# Substitutions in a minibinder against a DUF2846 protein

A methionine sits on a loop of the target, a DUF2846 domain-containing protein from Alphaproteobacteria, offering a flexible, nonpolar side chain and a backbone able to form hydrogen bonds. A 79-residue minibinder approached it with helices 2 and 3.

Target sequence: MAPTDLDAQGKRFQPPPPEKASFYVYRESVFGAAYSVNVTMGQRALGALAADTWFLVDVEPGQYDMRCSAGEGSDSKIVGIAAGETRYVEVAMRMGVMQPRCAVFEVNVEQGQKAVMGGKRAQEIR

Starting binder: SKEFLDFVKERVKELKKVASPEKRKQVDIYLKDLDKAGSVTYRQVRRREADFAEISPEGARRFRRELREKFPDEVKNDQ

The two are predicted to dock like this:
């Protein structure tokens, strides 16, 4: 988990610098709560997302392959983001046969900010 | 709401009755998750629609229809 001050900072939803962009990548709660899901953005590994946790990632404008992986596979979505923009990505658990699967969704600002406020910031893994 | 949670639990239990043995284990995990959380939103249930359809397409369609009919406020509050 990230330090408490970084959690509070991310929950202010300050816009990125005009030349940069930001992603919030969060894990929903309830279903699959006992499992963590590995998340990558392009070739950048963000780490594991537990239920009700989120990453805040500063990026250059561009297109990003947002990928999750769980025991029974992976899912991905290409998300484009422009300078000055903040986008919100939800990682959801899916039912597998023997182990869980996952899925990636882009969500609107209202849903994304609500999920971030209800969760805790995860620390990105190198 | 409690009424919504209880309804979701009952419908997931109905899906369990027609699930394969492997899928029944996965459904039991979902039921434990619902019990532990003590609440659920329509959006969270909707995210599982594909899972429910893999168990029973007809059961999943009926479940979605019943949620819209019996809990319209829950559906509207989560889009």
């Amino acid at each position: 988990m990230a330090p408490t001050d970084l959690d509070a900072q991310g929950k202010r939803f300050q816009p990125p610098p005009p030349e940069k962009a930001s992603f919030y990548v969060y894990r929903e709660s309830v279903f699959g709560a006992a499992y963590s899901v590995n998340v990558t953005m392009g070739q950048r590994a963000l780490g594991a997302l537990a239920a009700d946790t989120w990453f805040l990632v500063d990026v250059e404008p561009g297109q990003y392959d947002m990928r999750c992986s769980a025991g029974e596979g992976s899912d991905s979505k290409i998300v484009g983001i422009a300078a000055g923009e903040t986008r919100y990505v939800e990682v959801a658990m899916r039912m597998g046969v023997m182990q869980p699967r996952c899925a990636v969704f882009e969500v609107n600002v209202e849903q994304g900010q609500k999920a971030v406020m209800g969760g805790k910031r995860a620390q990105e893994i190198r | 709401s409690k009424e919504f949670l209880d309804f979701v639990k009952e419908r997931v239990k109905e899906l369990k009755k027609v699930a394969s043995p492997e899928k029944r284990k996965q459904v039991d995990i979902y039921l434990k998750d619902l019990d532990k959380a003590g609440s659920v939103t329509y959006r969270q249930v909707r995210r599982r629609e594909a899972d429910f359809a893999e168990i029973s397409p007809e059961g999943a369609r009926r479940f979605r229809r019943e949620l819209r009919e019996k809990f319209p406020d829950e559906v509207k509050n989560d889009q």

All structures and binding changes here were predicted by computer, and none was measured experimentally. Each round altered the baseline, meaning the best design so far.

## Round 1: D33E, R47K, A50Y

On helix 2, D33 touched target V30, F31 and G32. On helix 3, R47 paired with target E90, and A50 grazed target R94. The variant ranked far worse, with no reliable pose. Altered reach of the charged side chains may have contributed, as may tyrosine's bulk.

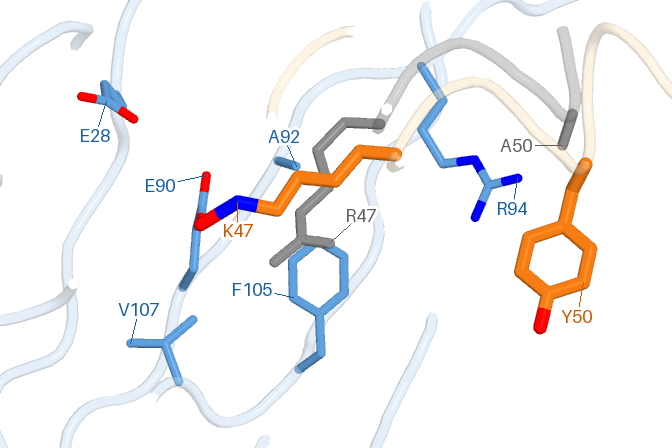
R47K and A50Y near target E90, R94 and F105, with old side chains gray, new ones orange and target residues blue. Only one of the repeated predictions is pictured each time, with dashes for its possible hydrogen bonds; the discussion ignores those that don't recur across predictions.

## Round 2: D33E, L34A, R48K

D33, L34 and helix 3's R48 all lay against target F31, and R48 also paired with target E28. The modelled interaction became much weaker and the binder's placement uncertain. Every charge was preserved, suggesting that side-chain shape mattered.

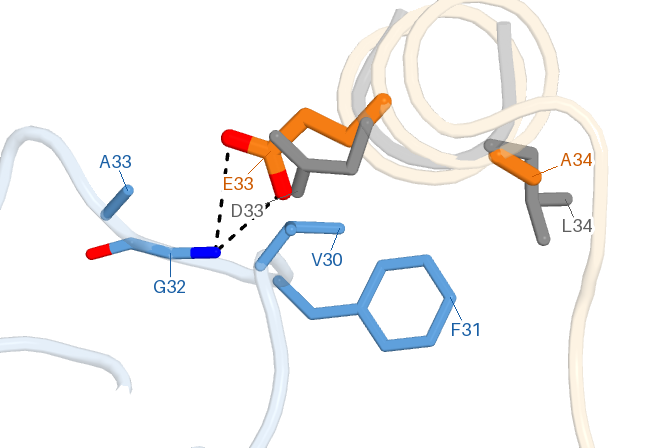
D33E and L34A beside target V30, F31 and G32.

## Round 3: Q26R, R48Q, A50P

Q26, on helix 2, touched target M95. R48 contacted target E28, F31 and M93, while A50 skimmed target R94. The combination was predicted to improve binding and became the baseline.

R26 stretched along target M95, V97, Q99 and P100, hydrogen-bonding to the methionine's backbone. Q48 gave up the salt bridge but bonded to the target backbone at both M93 and M95, and P50 rested against target R94. Fuller engagement of this loop probably helped, though no substitution can be credited alone.

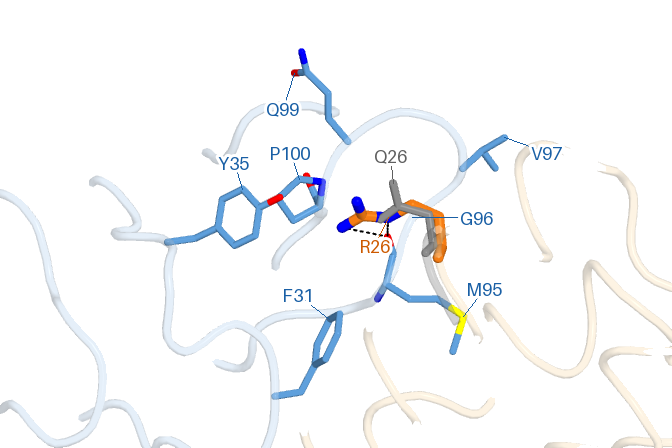
Q26R alongside target M95, V97, Q99 and P100.

## Round 4: K23D, R47M

K23, on helix 2, hydrogen-bonded to the backbone of target G96, and R47 formed a salt bridge with target E90. The variant scored far below the baseline and could not be placed confidently. Neither replacement could supply the same polar interaction, a plausible cause.

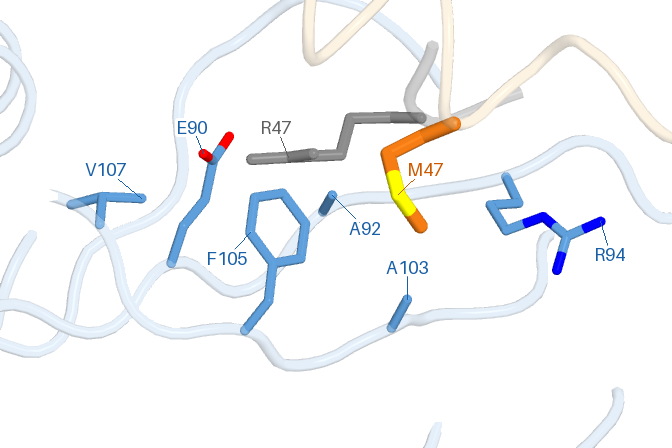
R47M near target E90, A92 and F105.

## Round 5: D33E, R47M, Q48A

D33 and Q48 bonded to the target backbone, while R47 paired with target E90. These substitutions were predicted to impair binding severely. No dependable pose emerged, perhaps because helix 3 lost two adjacent polar anchors.

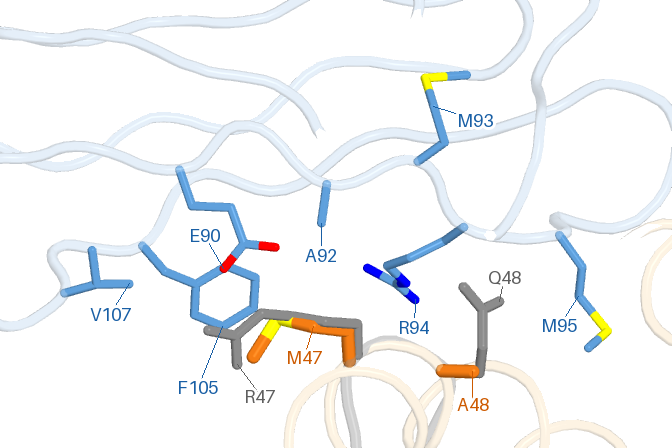
R47M and Q48A laid onto the earlier design's pose, near target E90, M93 and M95.

## Round 6: D33P, E54D

D33 bonded to the backbone of target G32, and E54, on helix 3, paired with target R101. The design ranked far worse. P33 touched target V30 and A33 without that hydrogen bond, and D54 kept no stable contact. Proline may have distorted helix 2, and aspartate was probably too short.

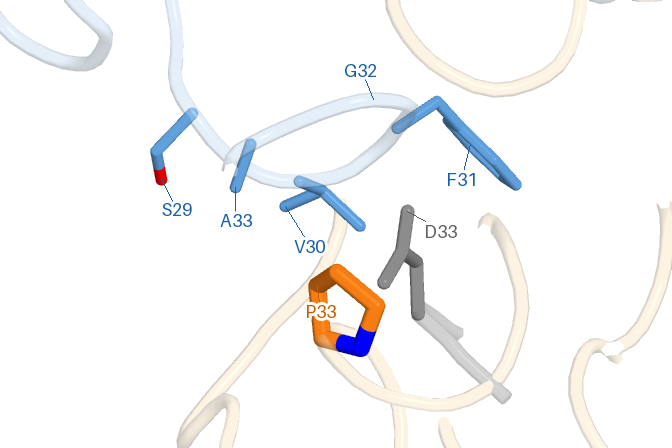
D33P beside target V30, G32 and A33.

## Round 7: R43Q, D51P

On helix 3, R43 touched target Q111, while D51 paired with target R94 and R101 and bonded to the target's G96 backbone. The modelled interaction weakened. Q43 gained a hydrogen bond to target Q111, but P51 merely rested against target R94 and M95. Losing the carboxylate likely outweighed that gain.

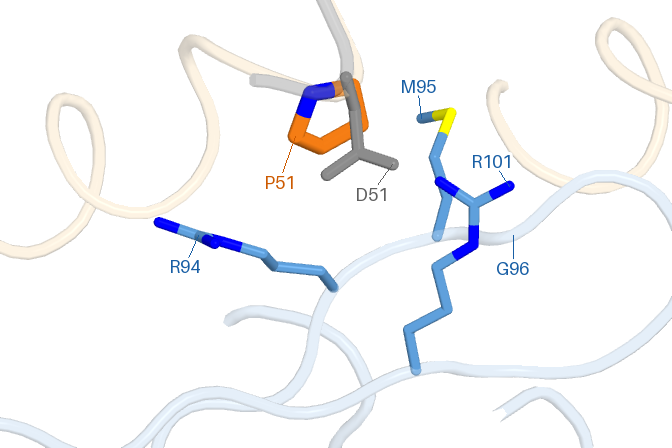
D51P among target R94, M95, G96 and R101.

## Round 8: K23F, R47I

K23 contacted target M95, G96 and V97, and R47 lay across target E90, A92 and F105. The variant scored below the baseline. F23 retained only target V97, and I47 only target A92 and F105. Binder R43 picked up a salt bridge to target E90, possibly cushioning the lost polar contacts.

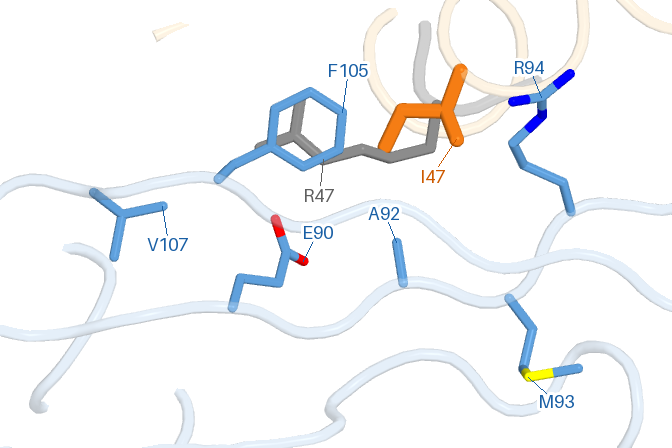
R47I against target E90, A92 and F105.

## Round 9: Q44N, Q48W, F52W

Along helix 3, Q44 bonded to target E28, Q48 bonded to the target backbone, and F52 touched target M95. Predicted binding fell sharply, leaving no trustworthy pose. Two tryptophans may have crowded the loop, and asparagine may have lacked glutamine's reach.

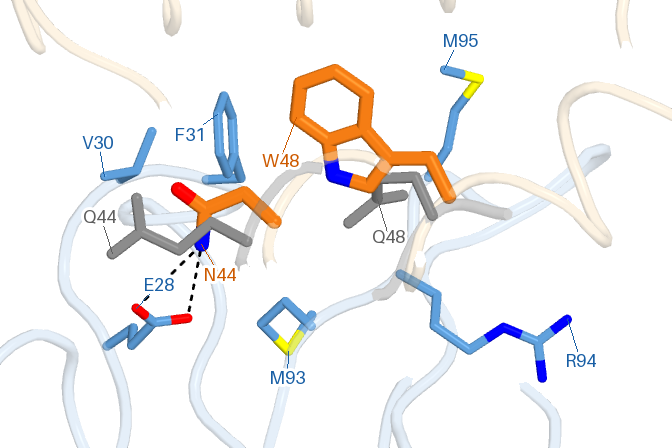
Q48W and Q44N near target E28, F31 and M95.

## Round 10: I29E, D33S

I29 and D33, a turn apart on helix 2, both touched target F31, and D33 also bonded to target G32. The pair ranked better and was carried into the baseline.

E29 hydrogen-bonded to target Y35, whose hydroxyl suits a carboxylate, while the smaller S33 stayed against target F31. Binder R26 shifted its backbone bonding from target M95 to V97 and M98. Either the new tyrosine contact or this rearrangement could explain the gain.

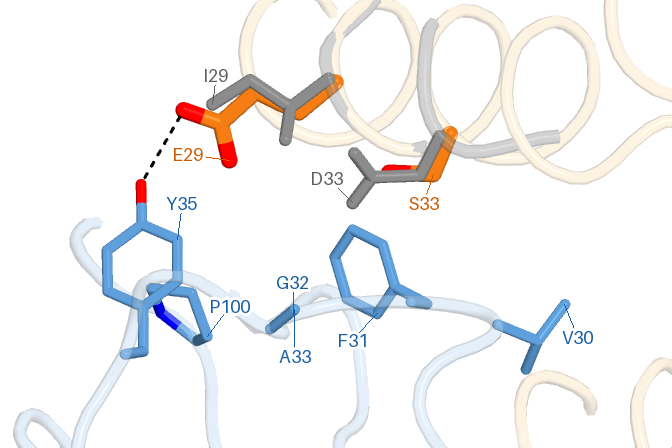
D33S and I29E beside target F31, G32 and Y35.

## Round 11: R26A, V27L, Q48H

R26 bonded to the target backbone at V97 and M98, Q48 did so at M93 and M95, and V27 brushed target M95. The variant scored far below the new baseline. All three replacements touched that methionine without making backbone bonds, suggesting that packing alone was insufficient.

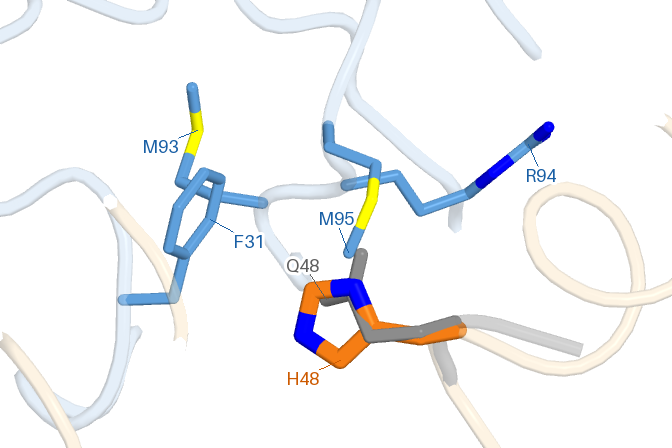
Q48H among target F31, R94 and M95.

## Round 12: K23E, R26S, R47M

K23 and R26 held the target backbone from G96 to M98, and R47 paired with target E90. The modelled interaction grew much weaker. E23 only touched target V97, S26 kept a bond to that residue, and M47 preserved packing without the salt bridge. Polar losses on both helices were probably responsible.

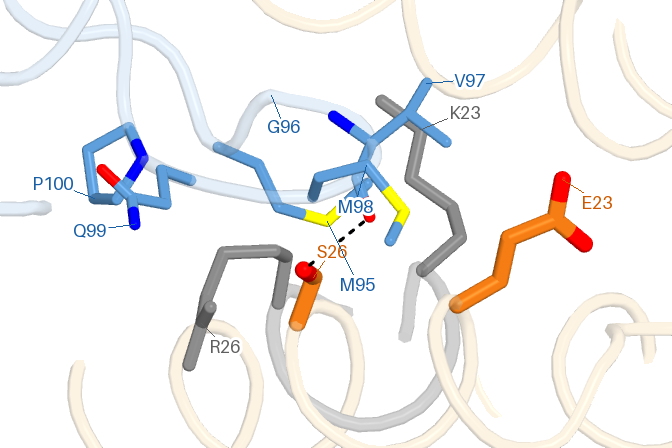
R26S and K23E along target G96, V97 and M98.

## Round 13: R43L, D51L, E54D

R43 formed salt bridges with target E28 and E90, D51 with target R94, and E54 with target R101. The design ranked far worse and had no reliable placement. Removing two charges and shortening a third side chain likely undid much of helix 3's charge pairing.

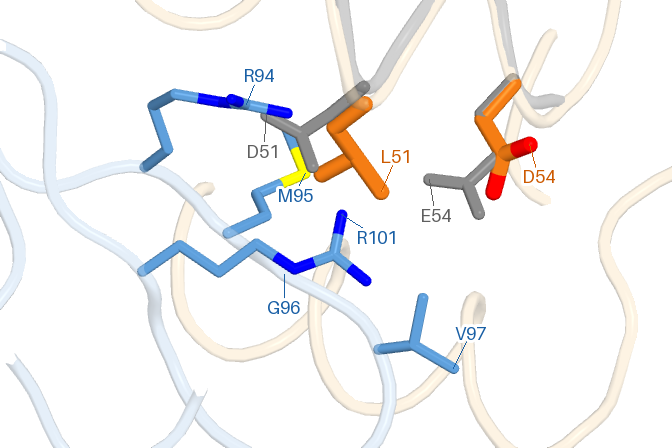
D51L and E54D laid onto the earlier design's pose, near target R94 and R101.

## Round 14: E22K, Y30F, E54I

On helix 2, E22 touched target M98, and Y30 touched target F31 and M95. E54 paired with target R101. The substitutions were predicted to impair binding. K22 and F30 kept their partners whereas I54 lost steady contact, pointing tentatively to the missing salt bridge, although R26 also lost its bond to target V97.

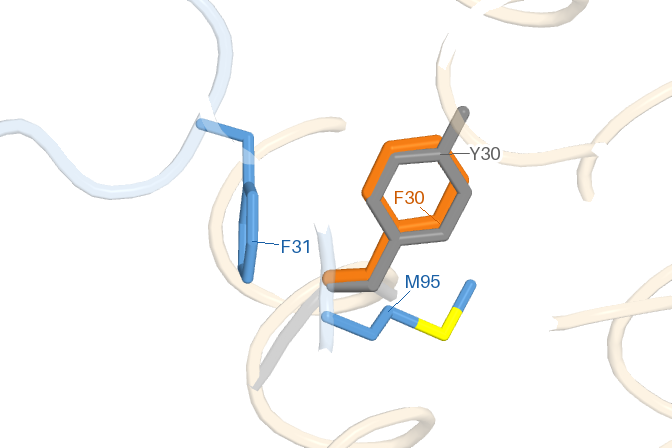
Y30F with target F31 and M95.

## Round 15: K23V, R26I

K23 and R26 both donated hydrogen bonds to the backbone of the target's M95 loop. The variant scored far below the baseline. V23 touched target V97, and I26 met target F31, M95, Q99 and P100. Despite its nonpolar side chains, the loop apparently favored long hydrogen-bond donors.

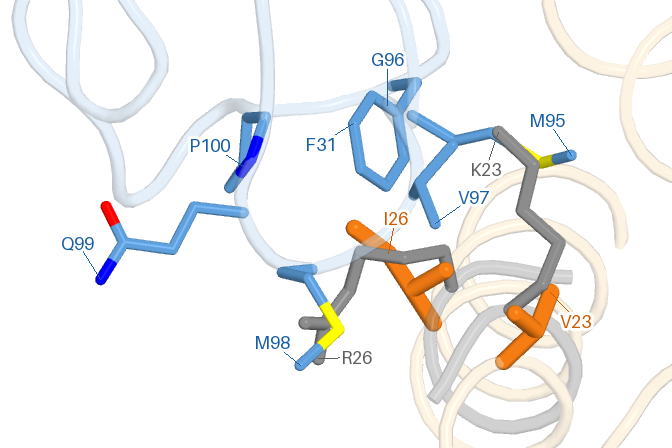
R26I and K23V near target F31, M95 and V97.

## Round 16: R26S, E29W

R26 lay along target M95 to M98, and E29 bonded to target Y35. Predicted binding weakened greatly. S26 still bonded to the target backbone, at G96 and V97, while W29 leaned on target F31 and Y35. Backbone bonds alone seemed inadequate: arginine's broader packing or glutamate's hydrogen bond may have mattered too.

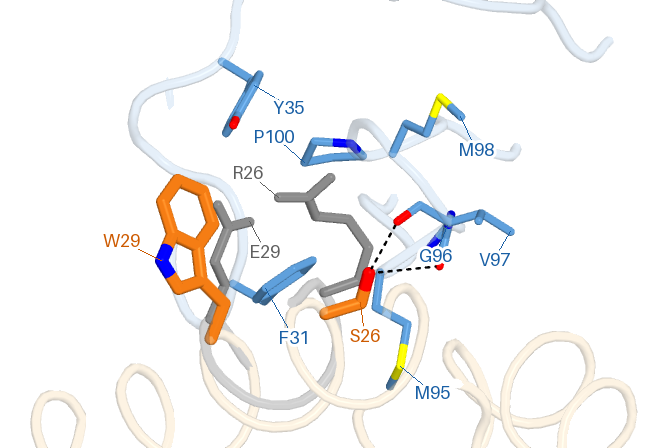
R26S and E29W near target Y35, G96 and V97.

## Round 17: R26A, V27L, Q48R

R26 and Q48 bonded to the target backbone around M95, which binder V27 only grazed. The design ranked far worse. R48 recovered its original contacts with target E28, F31 and M93, while A26 and L27 touched target M95. The restored salt bridge seemingly could not offset the lost loop bonds.

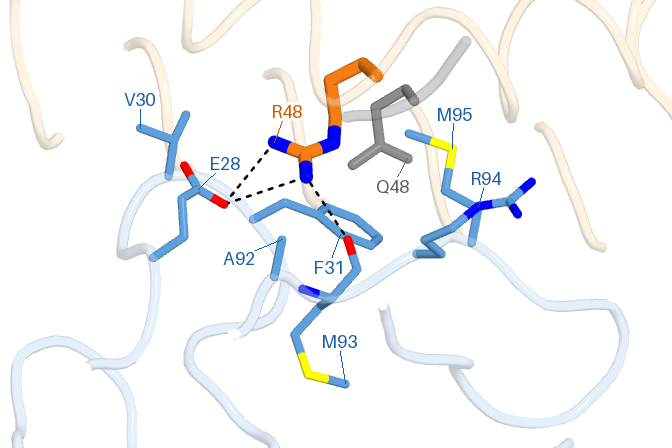
Q48R among target E28, F31 and M93.

## Round 18: L34M, A37L, R47S

L34 and A37, on helix 2, lightly touched target V30, while R47 spanned target E90, A92 and F105. The variant scored far below the baseline, with its pose unresolved. Serine lacks arginine's length and charge, a likely cost, though crowding near target V30 was also possible.

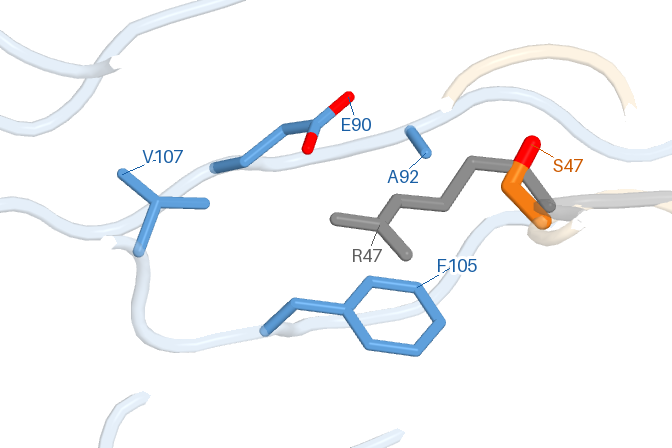
R47S laid onto the earlier design's pose, near target E90, A92 and F105.

## The final design and what the target favors

The round 10 design, carrying Q26R, I29E, D33S, R48Q and A50P, was best overall and ranked far better than the start.

Final binder: SKEFLDFVKERVKELKKVASPEKRKRVDEYLKSLDKAGSVTYRQVRRQEPDFAEISPEGARRFRRELREKFPDEVKNDQ

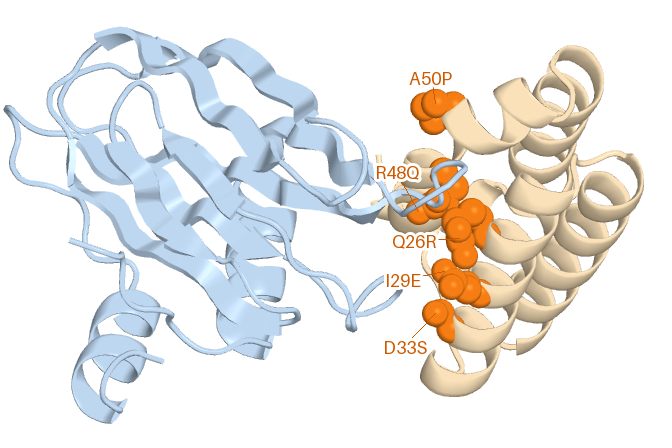
The final complex, with the target pale blue, the binder pale orange and substituted side chains as orange spheres.

The predictions favor a binder that both packs around target M95 and hydrogen-bonds to the neighboring backbone. Aromatic Y30 and F52 supplied packing, while K23, R26 and Q48 supplied long polar side chains. Near target F31 and Y35, the preferred pair was glutamate at binder position 29 and a small serine at 33.

Along helix 3, they favor complementary charges with enough reach: arginines at 43 and 47 for the acidic patch of target E28 and E90, aspartate at 51 for target R94, and glutamate at 54 for target R101.

Because substitutions came in groups, individual preferences remain inferences. Taken together, the predictions argue against trading these polar contacts for hydrophobic ones, shortening the side chains at binder positions 26, 47 or 54, replacing glutamine at 48, or placing proline at 33 or 51.